# Mutating a minibinder against a DUF1007 protein

The target is a DUF1007 domain-containing protein from Rhodobacterales.

Target sequence: MKRVLFALCLLLPTTATAHPHVFIAASAGFYVDASARLTGLRIVWLYDAFSTLVLYDQLDLDRDGDGVLDAGDLSRIAEGETDWPPEYPGDTYLWQGGTPVALGRPQHGRARMVGDRVEVSFDLPLASPLVVTGTETSLKLFDPAYYYAYTLQTVLLPSPIPPGCQTGLRPFRPDEADERLQKQLAALSIEEIPDDPNIGARFADALRLTCD

Starting binder sequence: MTKEEKIRALLHIFSDGGPVDEELVEELAALKDPDLYKYLGGLRDEYHDIFFKNHDRIEAILTAN

This is the structural model for those sequences.
Amino acid sequence: MKRVLFALCLLLPTTATAHPHVFIAASAGFYVDASARLTGLRIVWLYDAFSTLVLYDQLDLDRDGDGVLDAGDLSRIAEGETDWPPEYPGDTYLWQGGTPVALGRPQHGRARMVGDRVEVSFDLPLASPLVVTGTETSLKLFDPAYYYAYTLQTVLLPSPIPPGCQTGLRPFRPDEADERLQKQLAALSIEEIPDDPNIGARFADALRLTCD
Amino acid sequence: MTKEEKIRALLHIFSDGGPVDEELVEELAALKDPDLYKYLGGLRDEYHDIFFKNHDRIEAILTAN
Repeated sequence: MKRVLFALCLLLPTTATAHPHVFIAASAGFYVDASARLTGLRIVWLYDAFSTLVLYDQLDLDRDGDGVLDAGDLSRIAEGETDWPPEYPGDTYLWQGGTPVALGRPQHGRARMVGDRVEVSFDLPLASPLVVTGTETSLKLFDPAYYYAYTLQTVLLPSPIPPGCQTGLRPFRPDEADERLQKQLAALSIEEIPDDPNIGARFADALRLTCD
Repeated sequence: MTKEEKIRALLHIFSDGGPVDEELVEELAALKDPDLYKYLGGLRDEYHDIFFKNHDRIEAILTAN
């Protein structure tokens, strides 16, 4: 989906937007081995219902028009969401103490329907295992252009983590200046570009991992 | 909600609370889903500020039983 649209940008007029068109209910979790090394992430994207129906059109899914995706359709969605160009970070950002942590390629892509919404899940390995004792690790999901809005709703436990480790979800809490900025962004026309090319990071929830 | 009821509710939202053309409701309800979805995607793109302001209401309509 995002990869298909990203790969086809030469075929579409480039329009900058200052507010989201796609809303993702996201879940995320950490893979931490017995030696307190972070090895990867589990990411789940639950698309809103409107974006799901737009997806049907964009991928020419559900050709018989009955609103039901078959296993082939779901496989095409999963493949599209895991066939990223090398420079695409998958709207997934990880830091240890403020230092960016490199991620590898997405793996184990799957898609399924959750009611009227499509769910895509995948694993993101770290480029190298990371020792997570002593320094907090922080995960954020955001689109720098703020076309996709992610809300971290569920902390996943894709495998057991060591007893000295714990996770914490830190929802974005807007202050008065943030609320004014969101109103300004919502009032922009589709052709207007915000000054900050990384504006989506400002509104992101954080998921934190600490190990003693 | 029926398909027709959902379409009417969505058109009411995208008209910013204005009157809904019942002939359009009938035309859209008669479309096969891919053509309907193409039309709705066009509404989101053309009226994106209305879509953003009302996205929770739109979600509730689309997921209603």

All structures and binding effects described here are computed predictions, and none is an experimental measurement.

1. L40K, in the binder's third helix, is predicted to be strongly deleterious. Leu40 rests against the target's Phe50 and Leu53, whereas the lysine variant cannot be placed on the target with confidence. The likely cause is the cost of burying a charge between two hydrophobic side chains. The starting design remains the parent, the best design so far and the one on which the next variant is built.

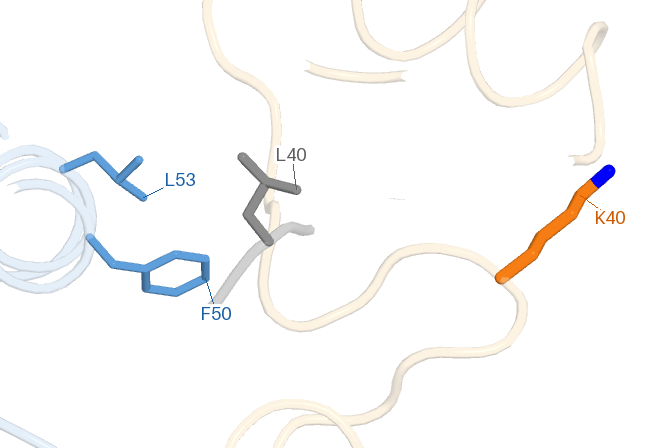
L40K overlaid on the parent's pose, with the old side chain in gray, the new one in orange and target Phe50 and Leu53 in blue. These views use one predicted model apiece and draw its polar contacts as dashes; a bond that most other predictions lack is treated as absent in the text.

2. H55Q, in the fourth helix, underperforms in silico and is dropped. Glutamine still touches the target's Phe23, as histidine does, but the binder's Arg44 no longer packs against target His21. A flat ring may suit the surface of Phe23 better than a flexible amide does.

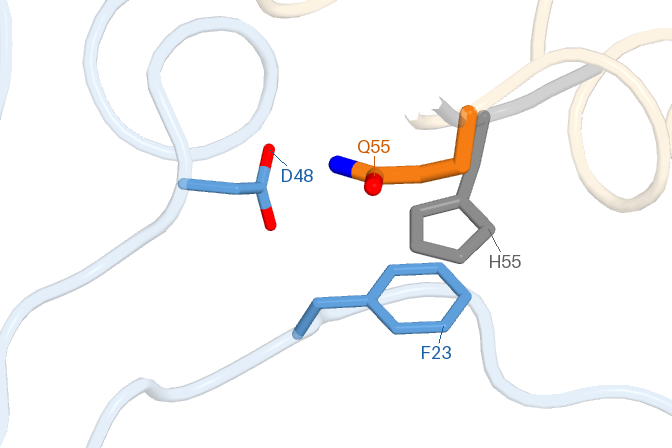
H55Q beside target Phe23 and Asp48.

3. H48S, also in the fourth helix, is expected to give a stronger binder and becomes the parent. His48 lies against the target's His19 and His21 and forms a hydrogen bond to His19, while serine keeps only the His21 contact. The lost contacts do not explain the gain, although a small side chain may fit more easily beside two target rings.

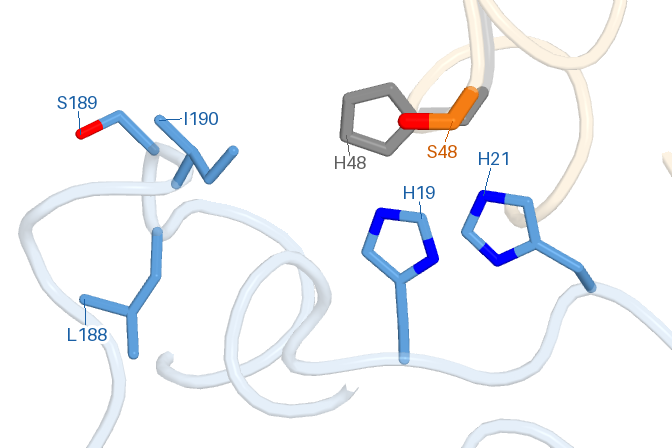
H48S with target His19, His21, Leu188, Ser189 and Ile190.

4. D49E is predicted to be neutral, so the parent keeps Asp49. This fourth-helix aspartate only grazes the target's His19 and Ala186, and glutamate adds an equally faint contact with Ala187. Moving the same charge out by one methylene group appears to matter little at the edge of the interface.

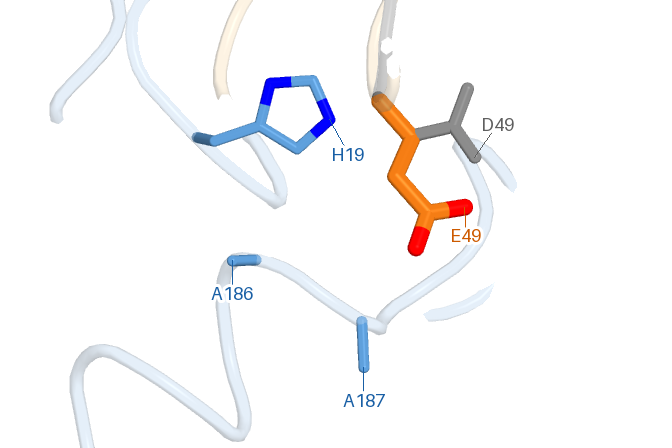
D49E near target His19, Ala186 and Ala187.

5. E59W is computed to be highly unfavorable and is discarded. From the fourth helix, Glu59 packs against the target's Asp48 and Ala49, accepts a hydrogen bond from the Ala49 backbone and forms a salt bridge with target Arg117. The tryptophan variant has no reliable binding pose. Although it removes a negative charge near Asp48, the bulky indole cannot replace those polar interactions and may not fit.

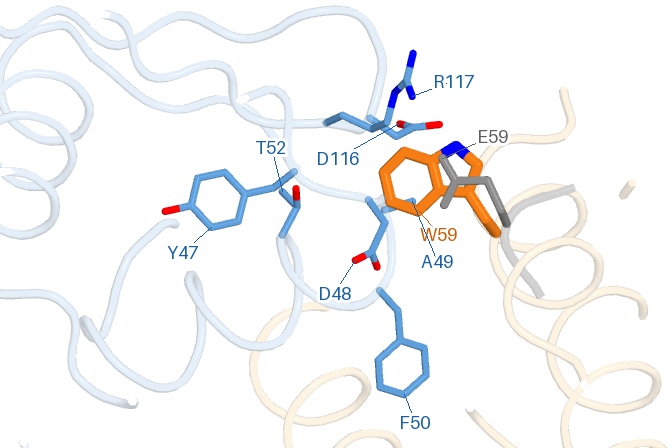
E59W overlaid on the parent's pose, among target residues including Asp48, Ala49 and Arg117.

6. D33N, in the third helix, outperforms the parent in silico and is carried forward. Asp33 sits against the target's Gly65, with its carboxylate close to that of target Asp62. Asparagine only brushes these two residues and Gly67. Since the side chains are nearly the same size, relief of charge repulsion is the most plausible source of the gain.

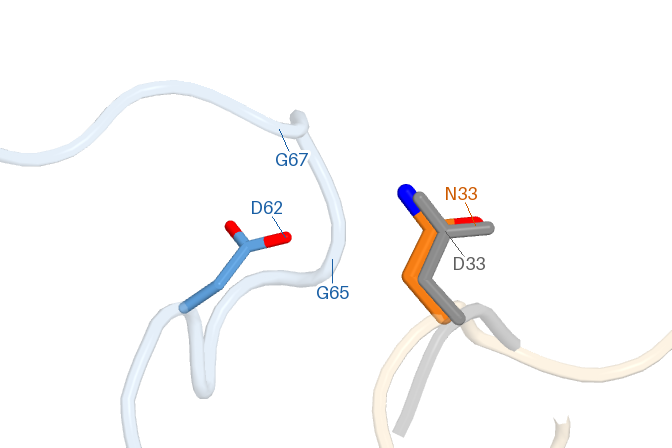
D33N near target Asp62, Gly65 and Gly67.

7. D45V/S48L/T63Y is expected to be a much weaker binder, and none of its mutations is kept. In the parent, Ser48 contacts the target's His21, Asp45 just reaches target Ile190, and Thr63 skims target Ala49 and Asp116. The variant yields no trustworthy pose from which to read new contacts, and this comparison alone cannot assign the loss to any one mutation.

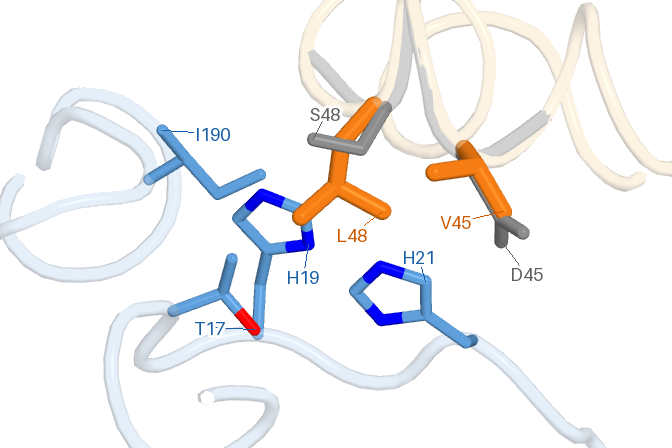
S48L and D45V overlaid on the parent's pose, with target Thr17, His19, His21 and Ile190.

8. N33I/Y37G/H55Y is predicted to be beneficial, and all three mutations enter the parent. Ile33 packs against the target's Tyr56 and Gly67, where asparagine makes only light contacts. Gly37, in the third helix, gives up the tyrosine's packing on target Leu53 and Tyr56, while binder Pro34 now meets Tyr56. Tyr55 keeps the contact with target Phe23 and adds Asp48, and binder Arg44 gains a hydrogen bond to target Ser51. Ile33 and Pro34 may take over from Tyr37, but the three mutations are not separated here.

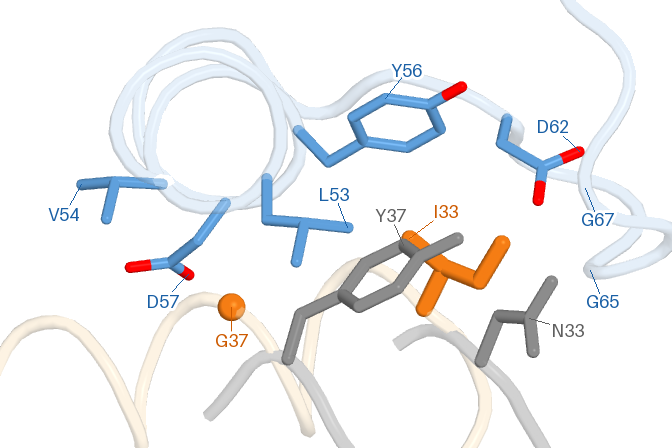
N33I and Y37G among target residues including Leu53, Tyr56, Asp57 and Gly67.

9. Y55H, which restores the original residue, performs about as well as the parent in silico, and Tyr55 stays. Histidine contacts the target's Phe23 and Asp48 just as tyrosine does, though binder Arg44 loses its hydrogen bond to target Ser51. This reversion suggests that the previous gain comes mainly from N33I, Y37G or both, and depends little on that hydrogen bond.

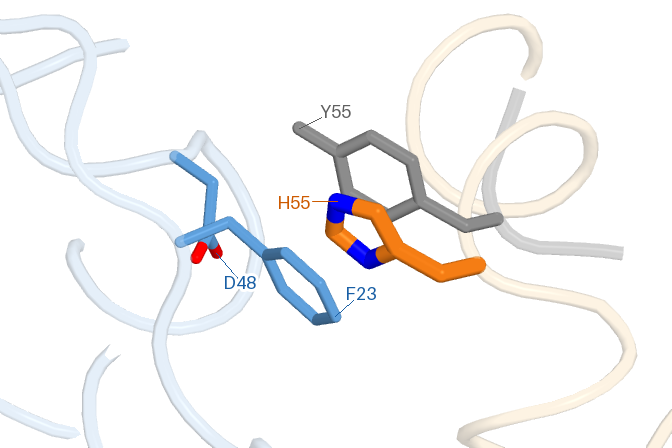
Y55H beside target Phe23 and Asp48.

10. F52L, in the fourth helix, is computed to be neutral and is not adopted. Phe52 covers the target's His19, Pro20 and Phe23. Leucine trades Pro20 for Ala186, and binder Arg44 picks up a hydrogen bond to target Tyr147. A sizeable hydrophobic side chain seems to be enough here, even without a ring.

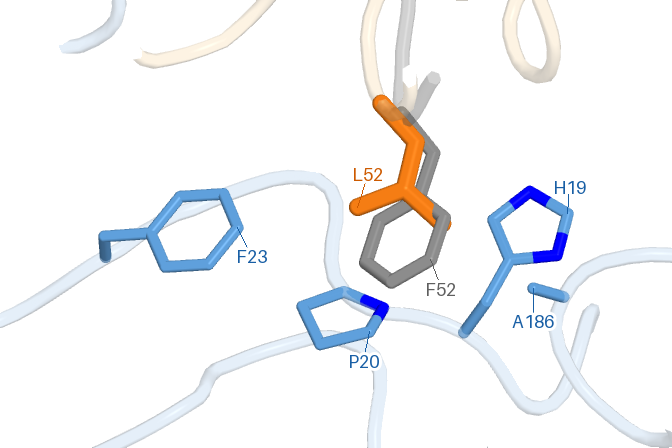
F52L with target His19, Pro20, Phe23 and Ala186.

11. E27D leaves predicted binding essentially unchanged, and the parent stands. Neither glutamate nor aspartate makes a lasting contact with the target from this site in the second helix. The result fits a mutation that preserves charge and lies outside the binding surface.

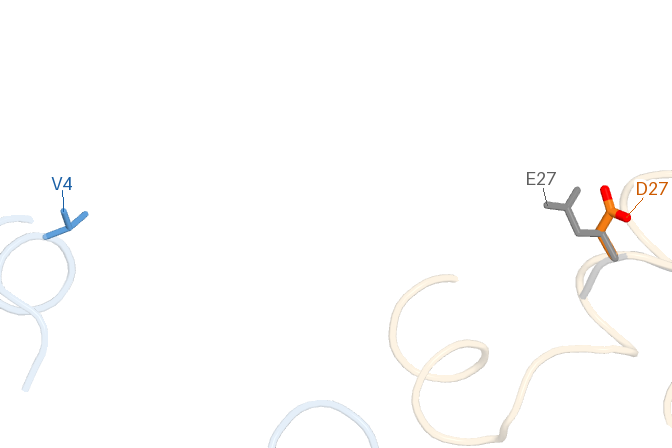
E27D shown with target Val4.

12. K32P/I33D/K38D is computed to be unfavorable and is set aside. In the loop before the third helix, proline loses the contact that Lys32 makes with the target's Gly65. Asp33 still touches target Tyr56 but returns a negative charge to the vicinity of Asp62, and Asp38 replaces a lysine against target Asp57 with a like charge. Repulsion from this acidic patch is a reasonable explanation that agrees with D33N, although each mutation's share is unknown.

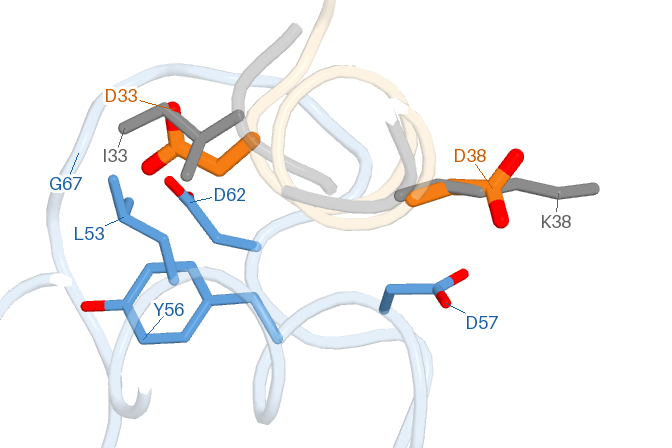
I33D and K38D with target Leu53, Tyr56, Asp57, Asp62 and Gly67.

13. T63Y, near the end of the fourth helix, underperforms by a wide margin in silico, so Thr63 remains. Threonine hardly meets the target's Ala49 and Asp116, whereas tyrosine packs against Ala49 and Arg117 and forms a hydrogen bond to Arg117. These added contacts do not account for the loss. The result does suggest that T63Y could have been enough to spoil variant 7, leaving the effects of D45V and S48L unresolved.

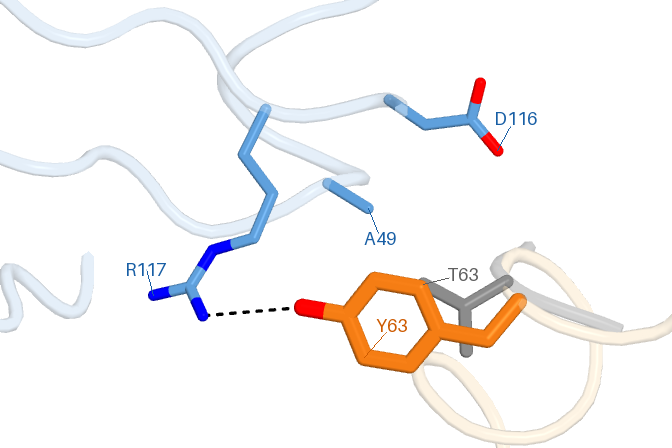
T63Y beside target Ala49, Asp116 and Arg117.

14. L40A is predicted to be neutral, and the parent retains leucine. In this parent Leu40 contacts the target's Phe50, while alanine touches both Phe50 and Leu53. Binder Leu36 also gains a contact with target Leu53 as binder Leu62 loses one. Set beside L40K, this suggests that the site tolerates a smaller nonpolar residue far better than a charged one, though the two variants have different parents.

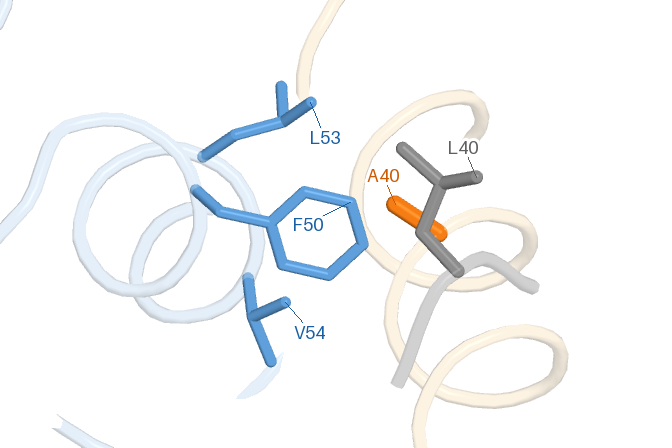
L40A with target Phe50, Leu53 and Val54.

15. E59T is expected to give a weaker binder and is not kept. Glu59 lacks the salt bridge to target Arg117 in this parent, but it still packs against target Asp48 and Ala49 and forms its hydrogen bond to the Ala49 backbone. Threonine makes no persistent contact at all. Together with E59W, this points to a need for a slender side chain long enough to bring a hydrogen bond acceptor to the target's backbone.

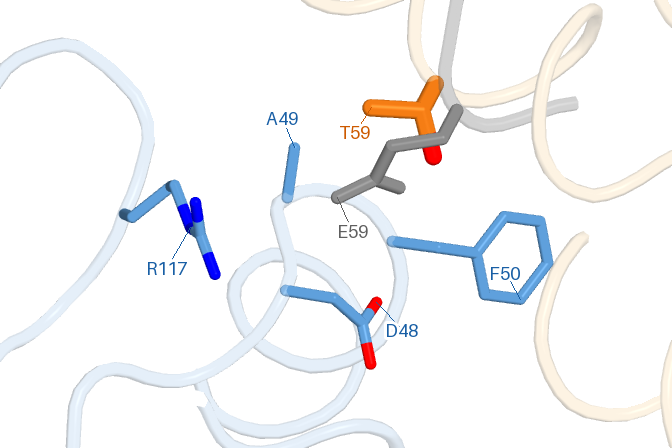
E59T with target Asp48, Ala49, Phe50 and Arg117.

16. D45G, in the third helix, is computed to make little difference, and Asp45 stays. The aspartate makes only glancing contact with the target's His21 and Tyr147, and glycine has no steady partner. This side chain appears to contribute little, even though it sits next to the closely engaged binder Arg44.

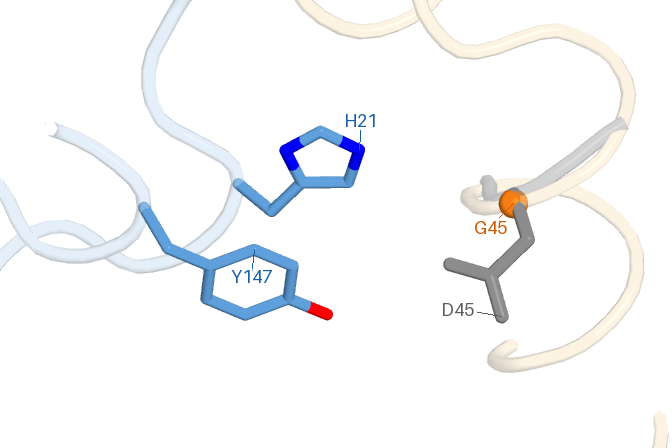
D45G near target His21 and Tyr147.

17. Y55L is predicted to be deleterious and is dropped. Leucine keeps the tyrosine's contact with target Phe23 but loses Asp48. Binder Glu59 also stops packing against Asp48, and binder Arg44 loses its hydrogen bond to target Ser51. Because histidine and tyrosine perform alike here, while glutamine and leucine each fall short of their parents, a flat aromatic ring seems to matter more than hydrophobicity alone.

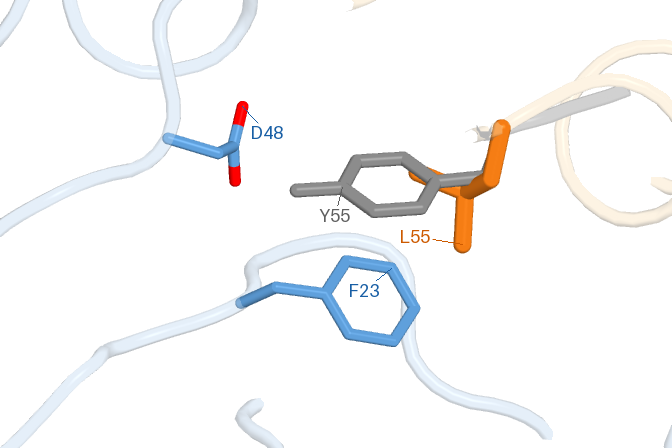
Y55L beside target Phe23 and Asp48.

18. I33F is expected to bind about as well as the parent, which keeps Ile33. Phenylalanine preserves the isoleucine's contacts with the target's Tyr56 and Gly67 and also reaches Leu53. There appears to be room for a larger hydrophobic group, but the extra contact brings no clear predicted benefit.

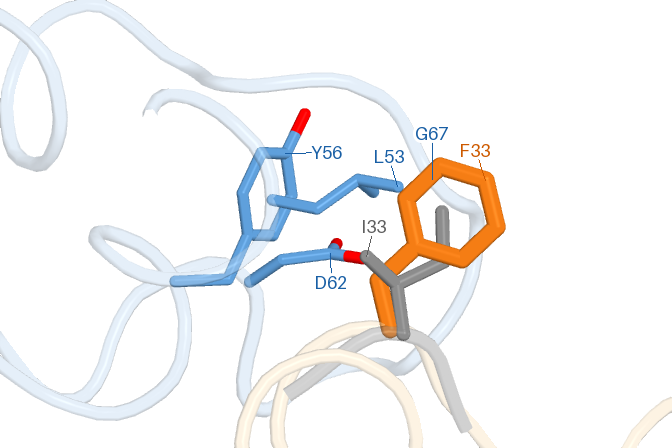
I33F with target Leu53, Tyr56, Asp62 and Gly67.

The best design overall is variant 8, which differs from the start by D33I/Y37G/H48S/H55Y. It is predicted to be a much stronger binder than the starting design, and its interface is modelled with confidence.

Final binder sequence: MTKEEKIRALLHIFSDGGPVDEELVEELAALKIPDLGKYLGGLRDEYSDIFFKNYDRIEAILTAN

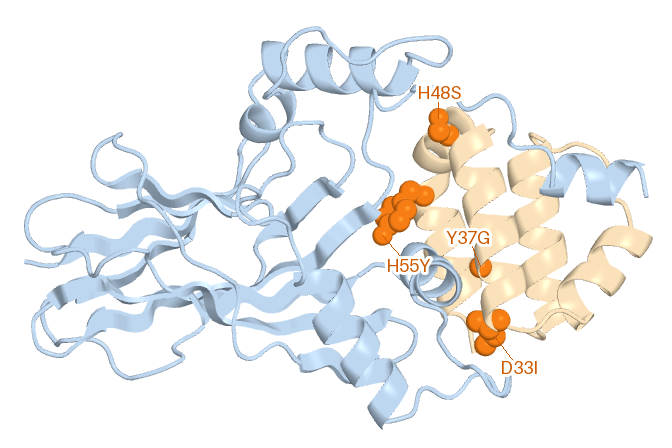
The final complex, with the target in pale blue, the binder in pale orange and the side chains that differ from the start as orange spheres.

Against this target, the predictions favor a largely nonpolar face around the target's Phe50, supplied by the binder's Phe14, Leu40, Phe51, Ile58 and Leu62. Binder Arg44 joins this packing and forms hydrogen bonds to target Ser51 and the His21 backbone. Of these binder positions only 40 is varied, and it accepts leucine or alanine but not lysine.

Along the binder's fourth helix, the predictions favor serine over histidine at 48, a hydrophobic residue such as phenylalanine or leucine at 52, and tyrosine or histidine at 55, facing the target's Phe23 and Asp48. Glutamate is preferred at 59, where it reaches the backbone of target Ala49. In the third helix, position 33 does best uncharged, with isoleucine or phenylalanine against target Tyr56 in designs that also carry Gly37.

The features to avoid are negative charges facing the target's Asp62 and probably Asp57, a charge buried beside its Phe50, loss of the ring at binder position 55, a bulky or short replacement for Glu59, and tyrosine at 63. More contacts do not by themselves mean stronger predicted binding: H48S gives up a hydrogen bond and is favored, while T63Y adds one and is strongly disfavored.